# Designing a minibinder against the PRD domain of the bgl antiterminator

The target was the PRD domain of the cryptic beta-glucoside bgl operon antiterminator from Escherichia coli.

Target: HIPLEVMATCDRIISLAQERLGKLQDSIYISLTDHCQFAIKRFQQNVLLPNPLLWDIQRLYPKEFQLGEEALTIIDKRLGVQLPKDEVGFIAMHLVSAQMSGNME

Starting binder: MKYTKKELANIILIGLIYFSKFDKYVFKGKLPSKEALKEMISEMLKEAKETGLEEKVLKVAKIQIDALKKTGKKLQ

Predicted complex (target, then binder):
Amino acid sequence: HIPLEVMATCDRIISLAQERLGKLQDSIYISLTDHCQFAIKRFQQNVLLPNPLLWDIQRLYPKEFQLGEEALTIIDKRLGVQLPKDEVGFIAMHLVSAQMSGNME
Amino acid sequence: MKYTKKELANIILIGLIYFSKFDKYVFKGKLPSKEALKEMISEMLKEAKETGLEEKVLKVAKIQIDALKKTGKKLQ
């Protein structure tokens, strides 16, 4: 099970993201929470998962990238975990993904 | 060399499938074998075929795998 404080942290990140991006697919609640739990586990194990799209995401999805940066700050403040910058990109990818079915109209 | 915004969104969707599979191996305390990486690439290319992005997805996957090999060496 995912710890309650991780779930609450992700809920805050999603709320902030919806304020800036509009409504996101409800699947984001599971996908981002699962991702963050694995990201914390990677941090604890000193495993780096590189993000090969980081620069492209920063360039083409700057709002989502900025939200990813803010998400890392929120995670640090609430959970005491300083995730590496590659995780900005992964969080931004989840945010981009959660917009696509709403954008297909 | 440059993606359109729509191309990047599709690559992101495919990449999320691939990266979640890697996390599953890390969660089990294992790095993917060479054979498991080949199978993950095959799945990514199968998805990429429907949008015509095979070449771009393969390039991204190669960069990711090369980077993971360097990280894996440092951990051992």

All structures and changes in binding were computed, and none was measured.

## Helix 1 and its flanking contacts

The first mutant was G15W/F22W/D23L/A67H. In the starting binder, the initial parent, Asp23 lay against target Phe38 and formed a salt bridge with Arg42. With these swaps, the predicted complex was weaker, and they were dropped. Trp15 reached target Phe90 and Met93, but Leu23 traded the salt bridge for contact with Leu49. Lost charge pairing or added bulk may have been responsible.

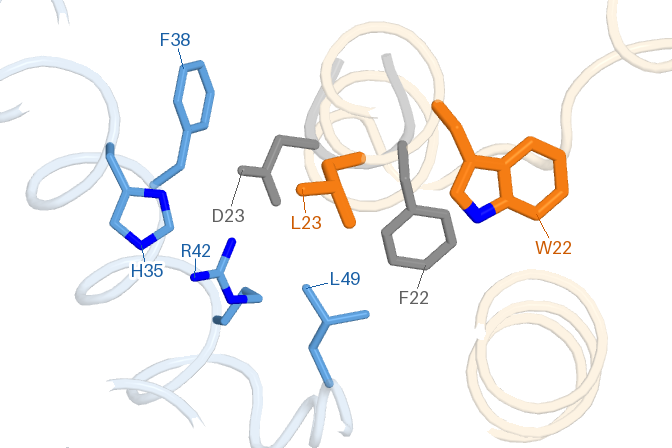
D23L and F22W near target Phe38, Arg42 and Leu49, with old side chains gray, new ones orange and target residues blue. In every panel, a dashed line is a polar contact in that particular model; the text goes by what most predictions agree on, which may be fewer bonds.

In T4M/K5L/L8V/A67N, the replaced Leu8 had nestled among target Leu53, Asp56, Ile57, Leu60 and Tyr61. In the calculation, the swaps appeared to compromise binding severely. No reliable pose emerged. Valine may be too short for that largely hydrophobic patch, though its effect was not isolated.

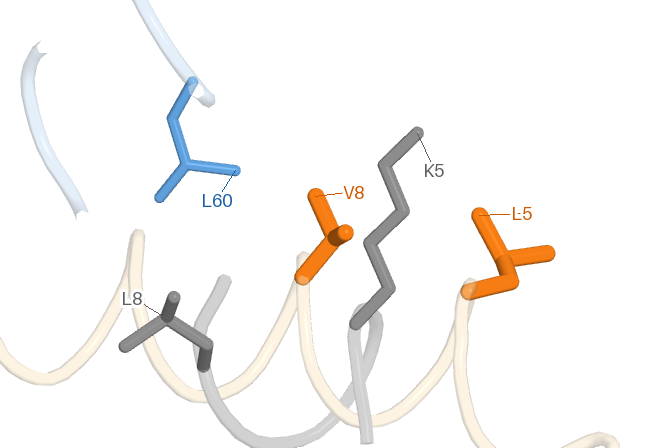
L8V and K5L near target Leu60, with the old binder laid onto the new pose.

K2Q/K5L/A9F/F22I replaced Lys5, which touched target Tyr61, and Ala9, which touched Met100. Modelled with the target, this mutant seemed no different as a binder and was not kept. Leu5 stayed against Tyr61 without the backbone hydrogen bond, while Phe9 also reached target Val96. Gains and losses may have cancelled.

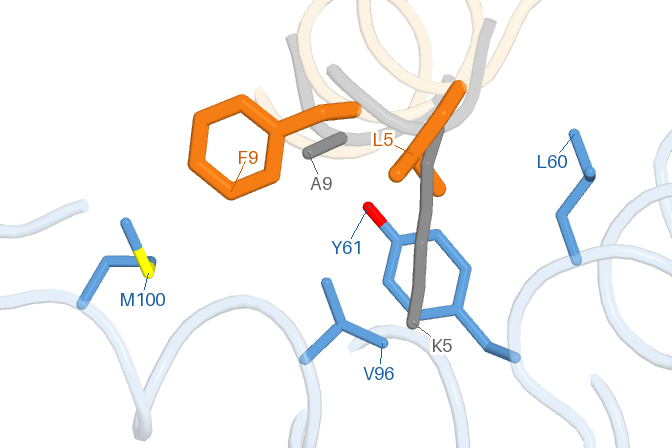
A9F and K5L beside target Tyr61, Val96 and Met100.

L8F/A9L/D23E/T71E changed residues that met the target's Leu53 patch, Met100, Arg42 and Leu48, respectively. On this prediction, the swaps would make binding far weaker. The binder could not be placed with confidence, so no contacts explained the loss.

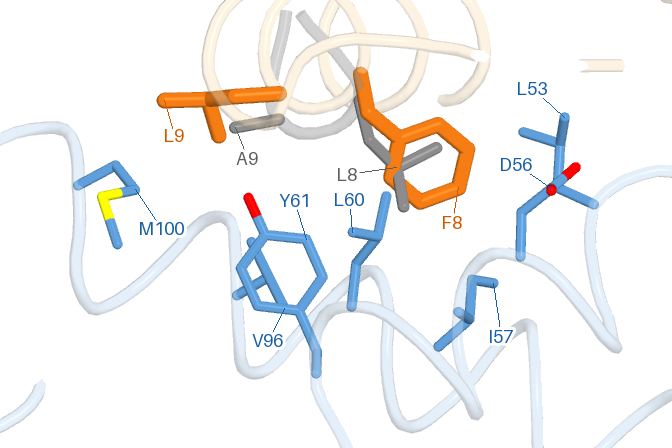
L8F and A9L among target Leu53, Ile57, Tyr61 and Met100.

V60I enlarged a helix 3 residue resting on target Pro52 and Leu53. Predicted affinity held steady, and the parent was retained. Ile60 kept only the Leu53 contact, so the extra methyl group apparently offered little.

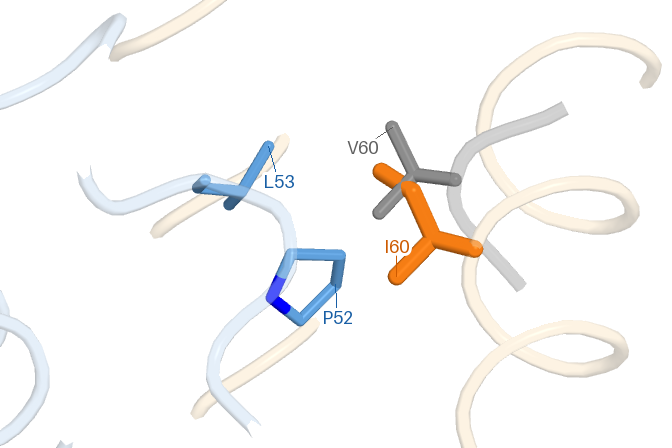
V60I beside target Pro52 and Leu53.

Y3K/L16Q/F22Y/Q64L replaced Tyr3, which lay on target Leu53 and Asp56, Leu16, on Met93 and His94, and Gln64, hydrogen-bonded to the Pro50 backbone. Here, computed binding got much worse. There was no dependable pose to inspect, but making packed positions polar while removing a hydrogen-bonding group could plausibly undo an interface.

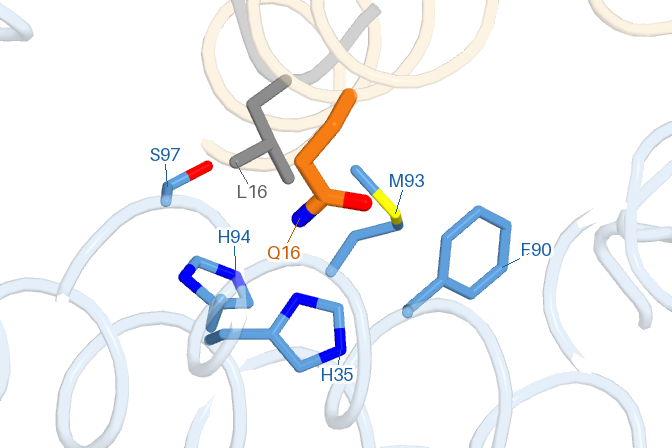
L16Q near target Phe90, Met93 and His94.

## The N-terminal end and the target's Leu53 patch

L8F alone changed the leucine seated between target Leu53 and Tyr61. With this swap, the modelled complex was about as tight as before, and the parent kept leucine. Phe8 touched the same target residues, suggesting that the patch accepts a larger hydrophobic group without rewarding it. By itself, then, L8F did not account for the result of L8F/A9L/D23E/T71E.

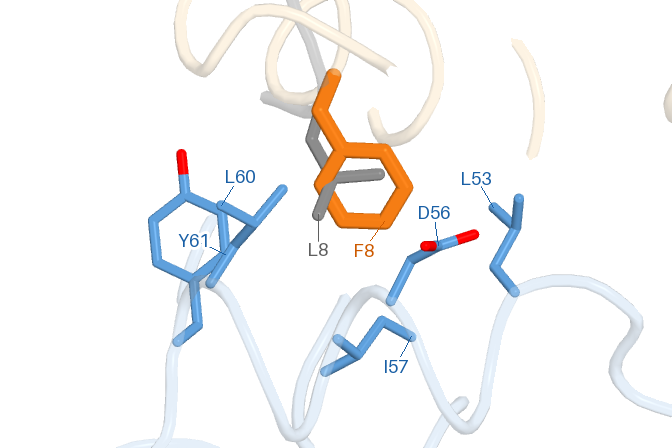
L8F among target Leu53, Asp56, Ile57, Leu60 and Tyr61.

Before I11W/I12L/L16H/V26L, binder Ile11 touched target Leu53, while Ile12 and Leu16 shared Met93. The swaps appeared to damage predicted binding badly, leaving no trustworthy pose. As with L16Q, a more polar residue had replaced Leu16, hinting that this site prefers a hydrophobic one, although neither swap was tested alone.

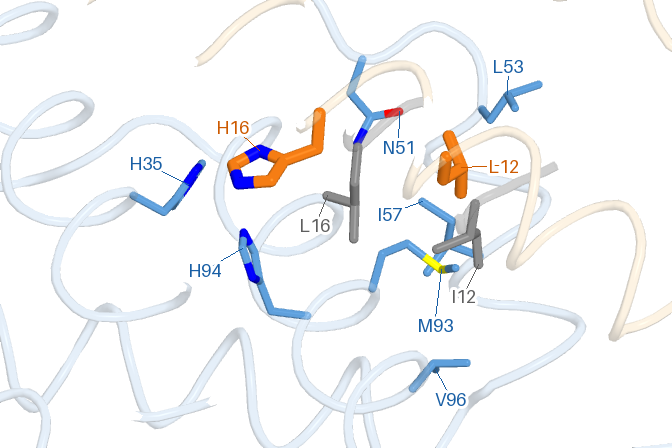
I12L and L16H near target Ile57, Met93, His94 and Val96.

Y3F removed the hydroxyl from a loop residue lying against target Leu53 and Asp56. The modelled mutant seemed a stronger binder and became the parent. Phe3 kept both contacts, and binder Phe19 gained one with target Leu49. A ring without a hydroxyl may be cheaper to bury, since it gives up less interaction with water.

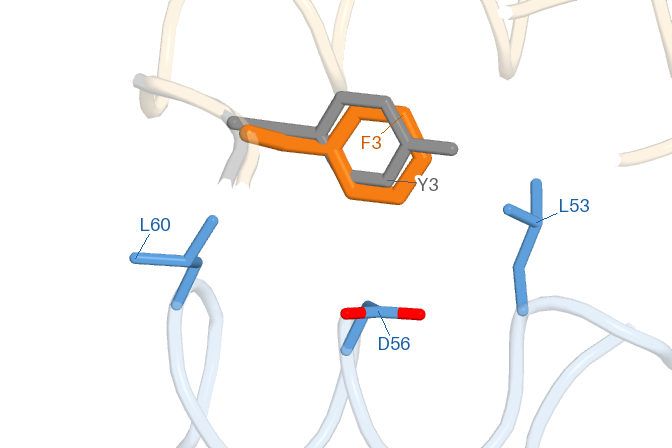
Y3F beside target Leu53, Asp56 and Leu60.

## Along helix 1 and across to helix 3

Of the residues changed in L13V/A36K/T51V/K59V, only Leu13 had steady target contacts, with Ser97 and Met100. By this prediction, binding would be no different, so the parent stood. Val13 touched target Met100 and Met104, while binder Phe19 lost its packing, perhaps an even trade.

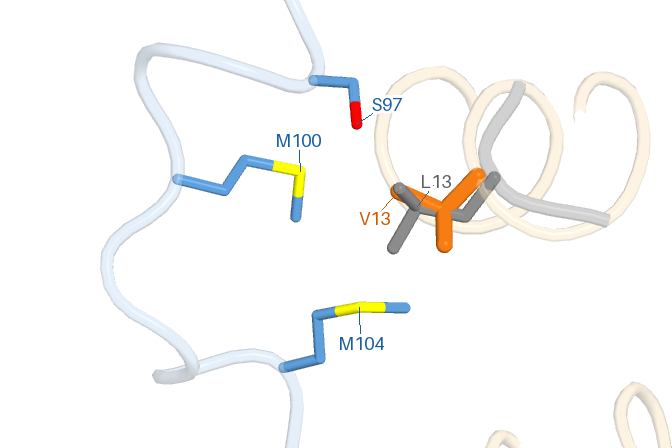
L13V near target Ser97, Met100 and Met104.

D23E/L31F/T51V/T71V altered the aspartate paired with target Arg42 and the threonine on target Leu48. Expected affinity held steady, and nothing was carried forward. Val71 shifted to target Val47. Glu23 preserved the salt bridge, suggesting that either acidic side chain can serve there.

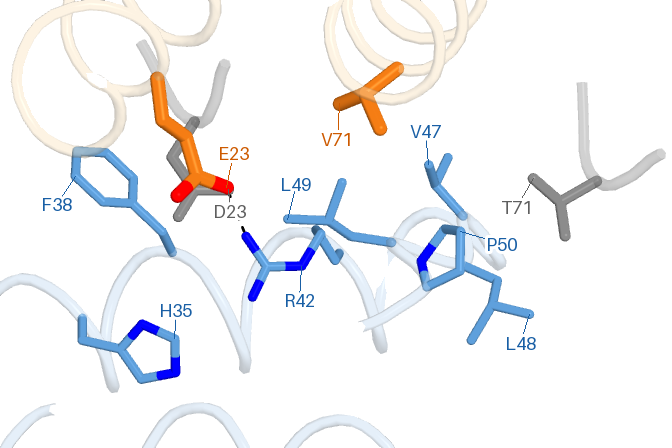
D23E and T71V near target Phe38, Arg42, Val47 and Leu48.

A9G/F27S/E55K/T71V removed the Phe27 ring from target Phe38 and Lys41, and the Ala9 methyl from Met100. For this set, predicted binding stayed where it was, as did the parent. Gly9 and Ser27 made backbone hydrogen bonds to target Tyr61 and Gln45, respectively, which may have offset the lost packing.

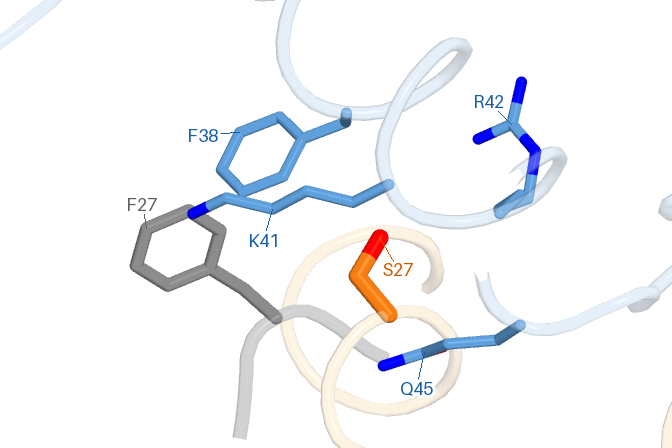
F27S beside target Phe38, Lys41, Arg42 and Gln45.

## Helix 3 and the target's Val47 to Pro52 loop

In A9G/K62L/L68Y/T71V, the outgoing Leu68 and Thr71 had touched target Pro50 and Leu48, while Lys62 had no steady partner. When these swaps were introduced, the predicted complex was far tighter, and the mutant became the parent. Tyr68 settled on target Leu49, Val71 on Val47 and Leu49, and the Gly9 backbone bonded to Tyr61. Binder Ile12 also reached target Ile57.

Better coverage of the hydrophobic loop was a likely contributor. No single swap could be credited: A9G and T71V had just appeared in a neutral mutant, but F27S might have masked their benefit there.

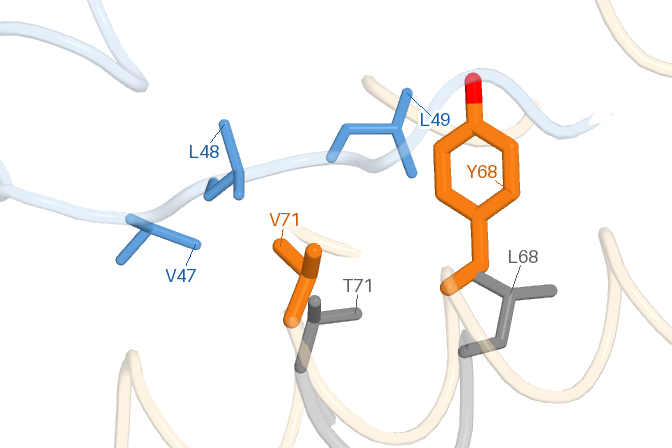
T71V and L68Y near target Val47, Leu48 and Leu49, with the old binder laid onto the new pose.

L13V/Y18L/D23E/A67N changed residues touching target Met100, Phe38, Arg42 and Pro50. In the model, it appeared to compromise binding and was set aside. Those contacts all survived, so they did not explain the decline. Tyr18, without a steady target contact, may have supported the binder's own fold.

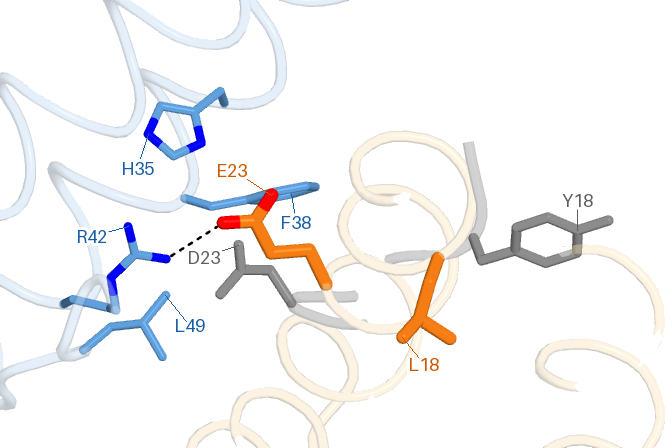
D23E and Y18L near target His35, Phe38, Arg42 and Leu49.

L13K/I63T/Q64D/Y68Q replaced Leu13, Ile63 and Tyr68, which rested on target Met100, Pro52 and Leu49, and Gln64, which by then only grazed the target. The modelled mutant seemed a far weaker binder. Thr63 and Asp64 merely brushed the loop, Gln68 had no steady contact, and Val71 lost target Leu49. Smaller, more polar side chains probably suited this nonpolar surface poorly.

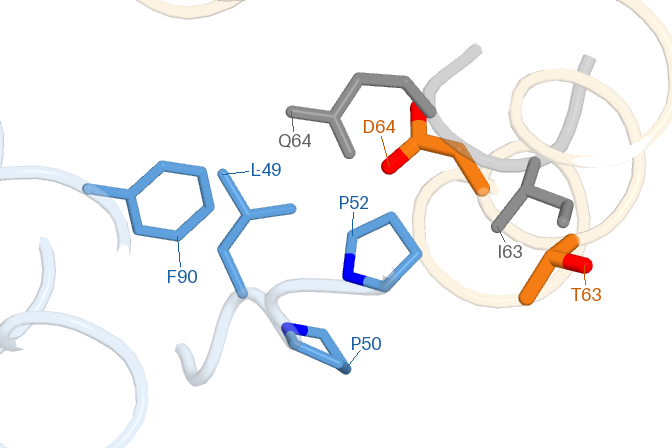
Q64D and I63T near target Leu49, Pro50, Pro52 and Phe90.

Before N10D/E35K/E50K/A67N, Asn10 skimmed target Met100, Ala67 touched Pro50, and the helix 2 glutamates had no steady contact. The swaps were predicted to make binding slightly stronger, giving a new parent. Asn67 stayed on Pro50, while binder Leu13 and Gln64 gained packing on target Ser97 and Pro52. Subtle reseating or the more positive net charge may have helped.

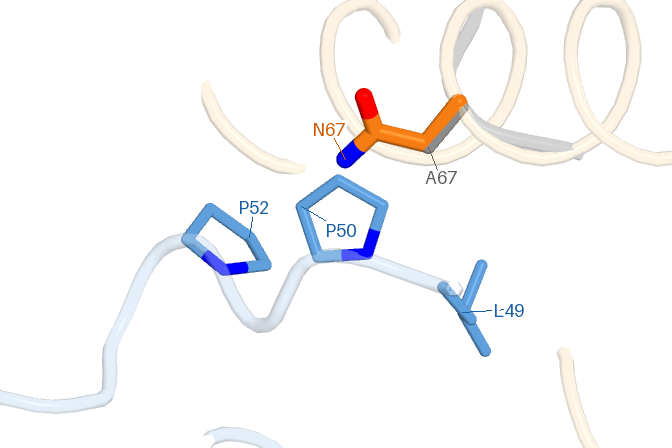
A67N beside target Leu49, Pro50 and Pro52.

## The end of helix 1 and the target's Phe38

K24F replaced a lysine that scarcely reached target Phe38. Predicted affinity declined slightly, and lysine was kept. Phe24 did pack against Phe38, but binder Ile12 lost target Ile57. A gain at one end of the helix may have cost some fit farther along.

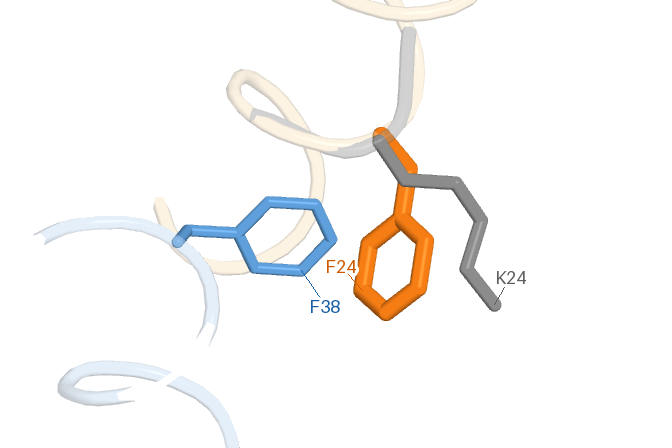
K24F beside target Phe38.

F27A removed a ring lying across target Phe38, Lys41 and Arg42. With this swap, computed binding got worse, and the parent stood. Ala27 still touched Phe38 and made a backbone hydrogen bond to Lys41, but its packing on Lys41 and Arg42 was gone. The ring probably helped seat the helix. The earlier F27S, in a different parent, may have been cushioned by its companion swaps.

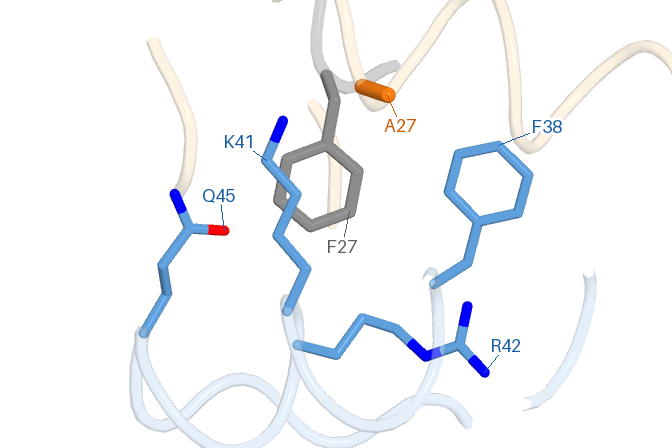
F27A near target Phe38, Lys41, Arg42 and Gln45.

## What the target wants from a binder

The best design combined Y3F, A9G/K62L/L68Y/T71V and N10D/E35K/E50K/A67N, and was predicted to bind far better than the starting one.

Final binder: MKFTKKELGDIILIGLIYFSKFDKYVFKGKLPSKKALKEMISEMLKEAKKTGLEEKVLKVALIQIDNYKKVGKKLQ

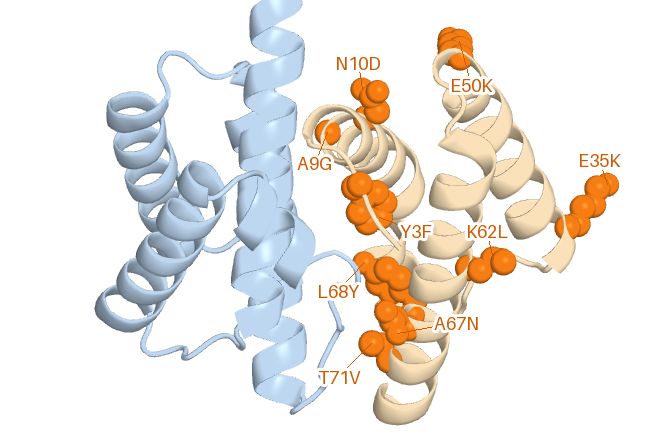
The final complex, with the target pale blue, the binder pale orange and side chains that differ from the start as orange spheres.

The predictions favored a mostly hydrophobic binding face. Near the binder's N-terminus, they preferred phenylalanine to tyrosine at position 3 and accepted leucine or phenylalanine at 8, both against the target's Leu53 patch. Binder Ile12 and Leu16 covered target Met93. Farther along helix 1, they favored an acidic residue at 23 to pair with target Arg42, and a ring at 27 over target Phe38.

On helix 3, Ile63, Tyr68 and Val71 covered the target's Val47 to Pro52 loop. The largest predicted gain came when Tyr68 and Val71 arrived together with Gly9 and Leu62.

The predictions disfavored alanine at binder position 27 and, slightly, phenylalanine at 24. With less certainty, because the swaps came in groups, they also argued against shrinking Leu8, removing the charge at 23, or putting more polar residues at 16, 63 and 68.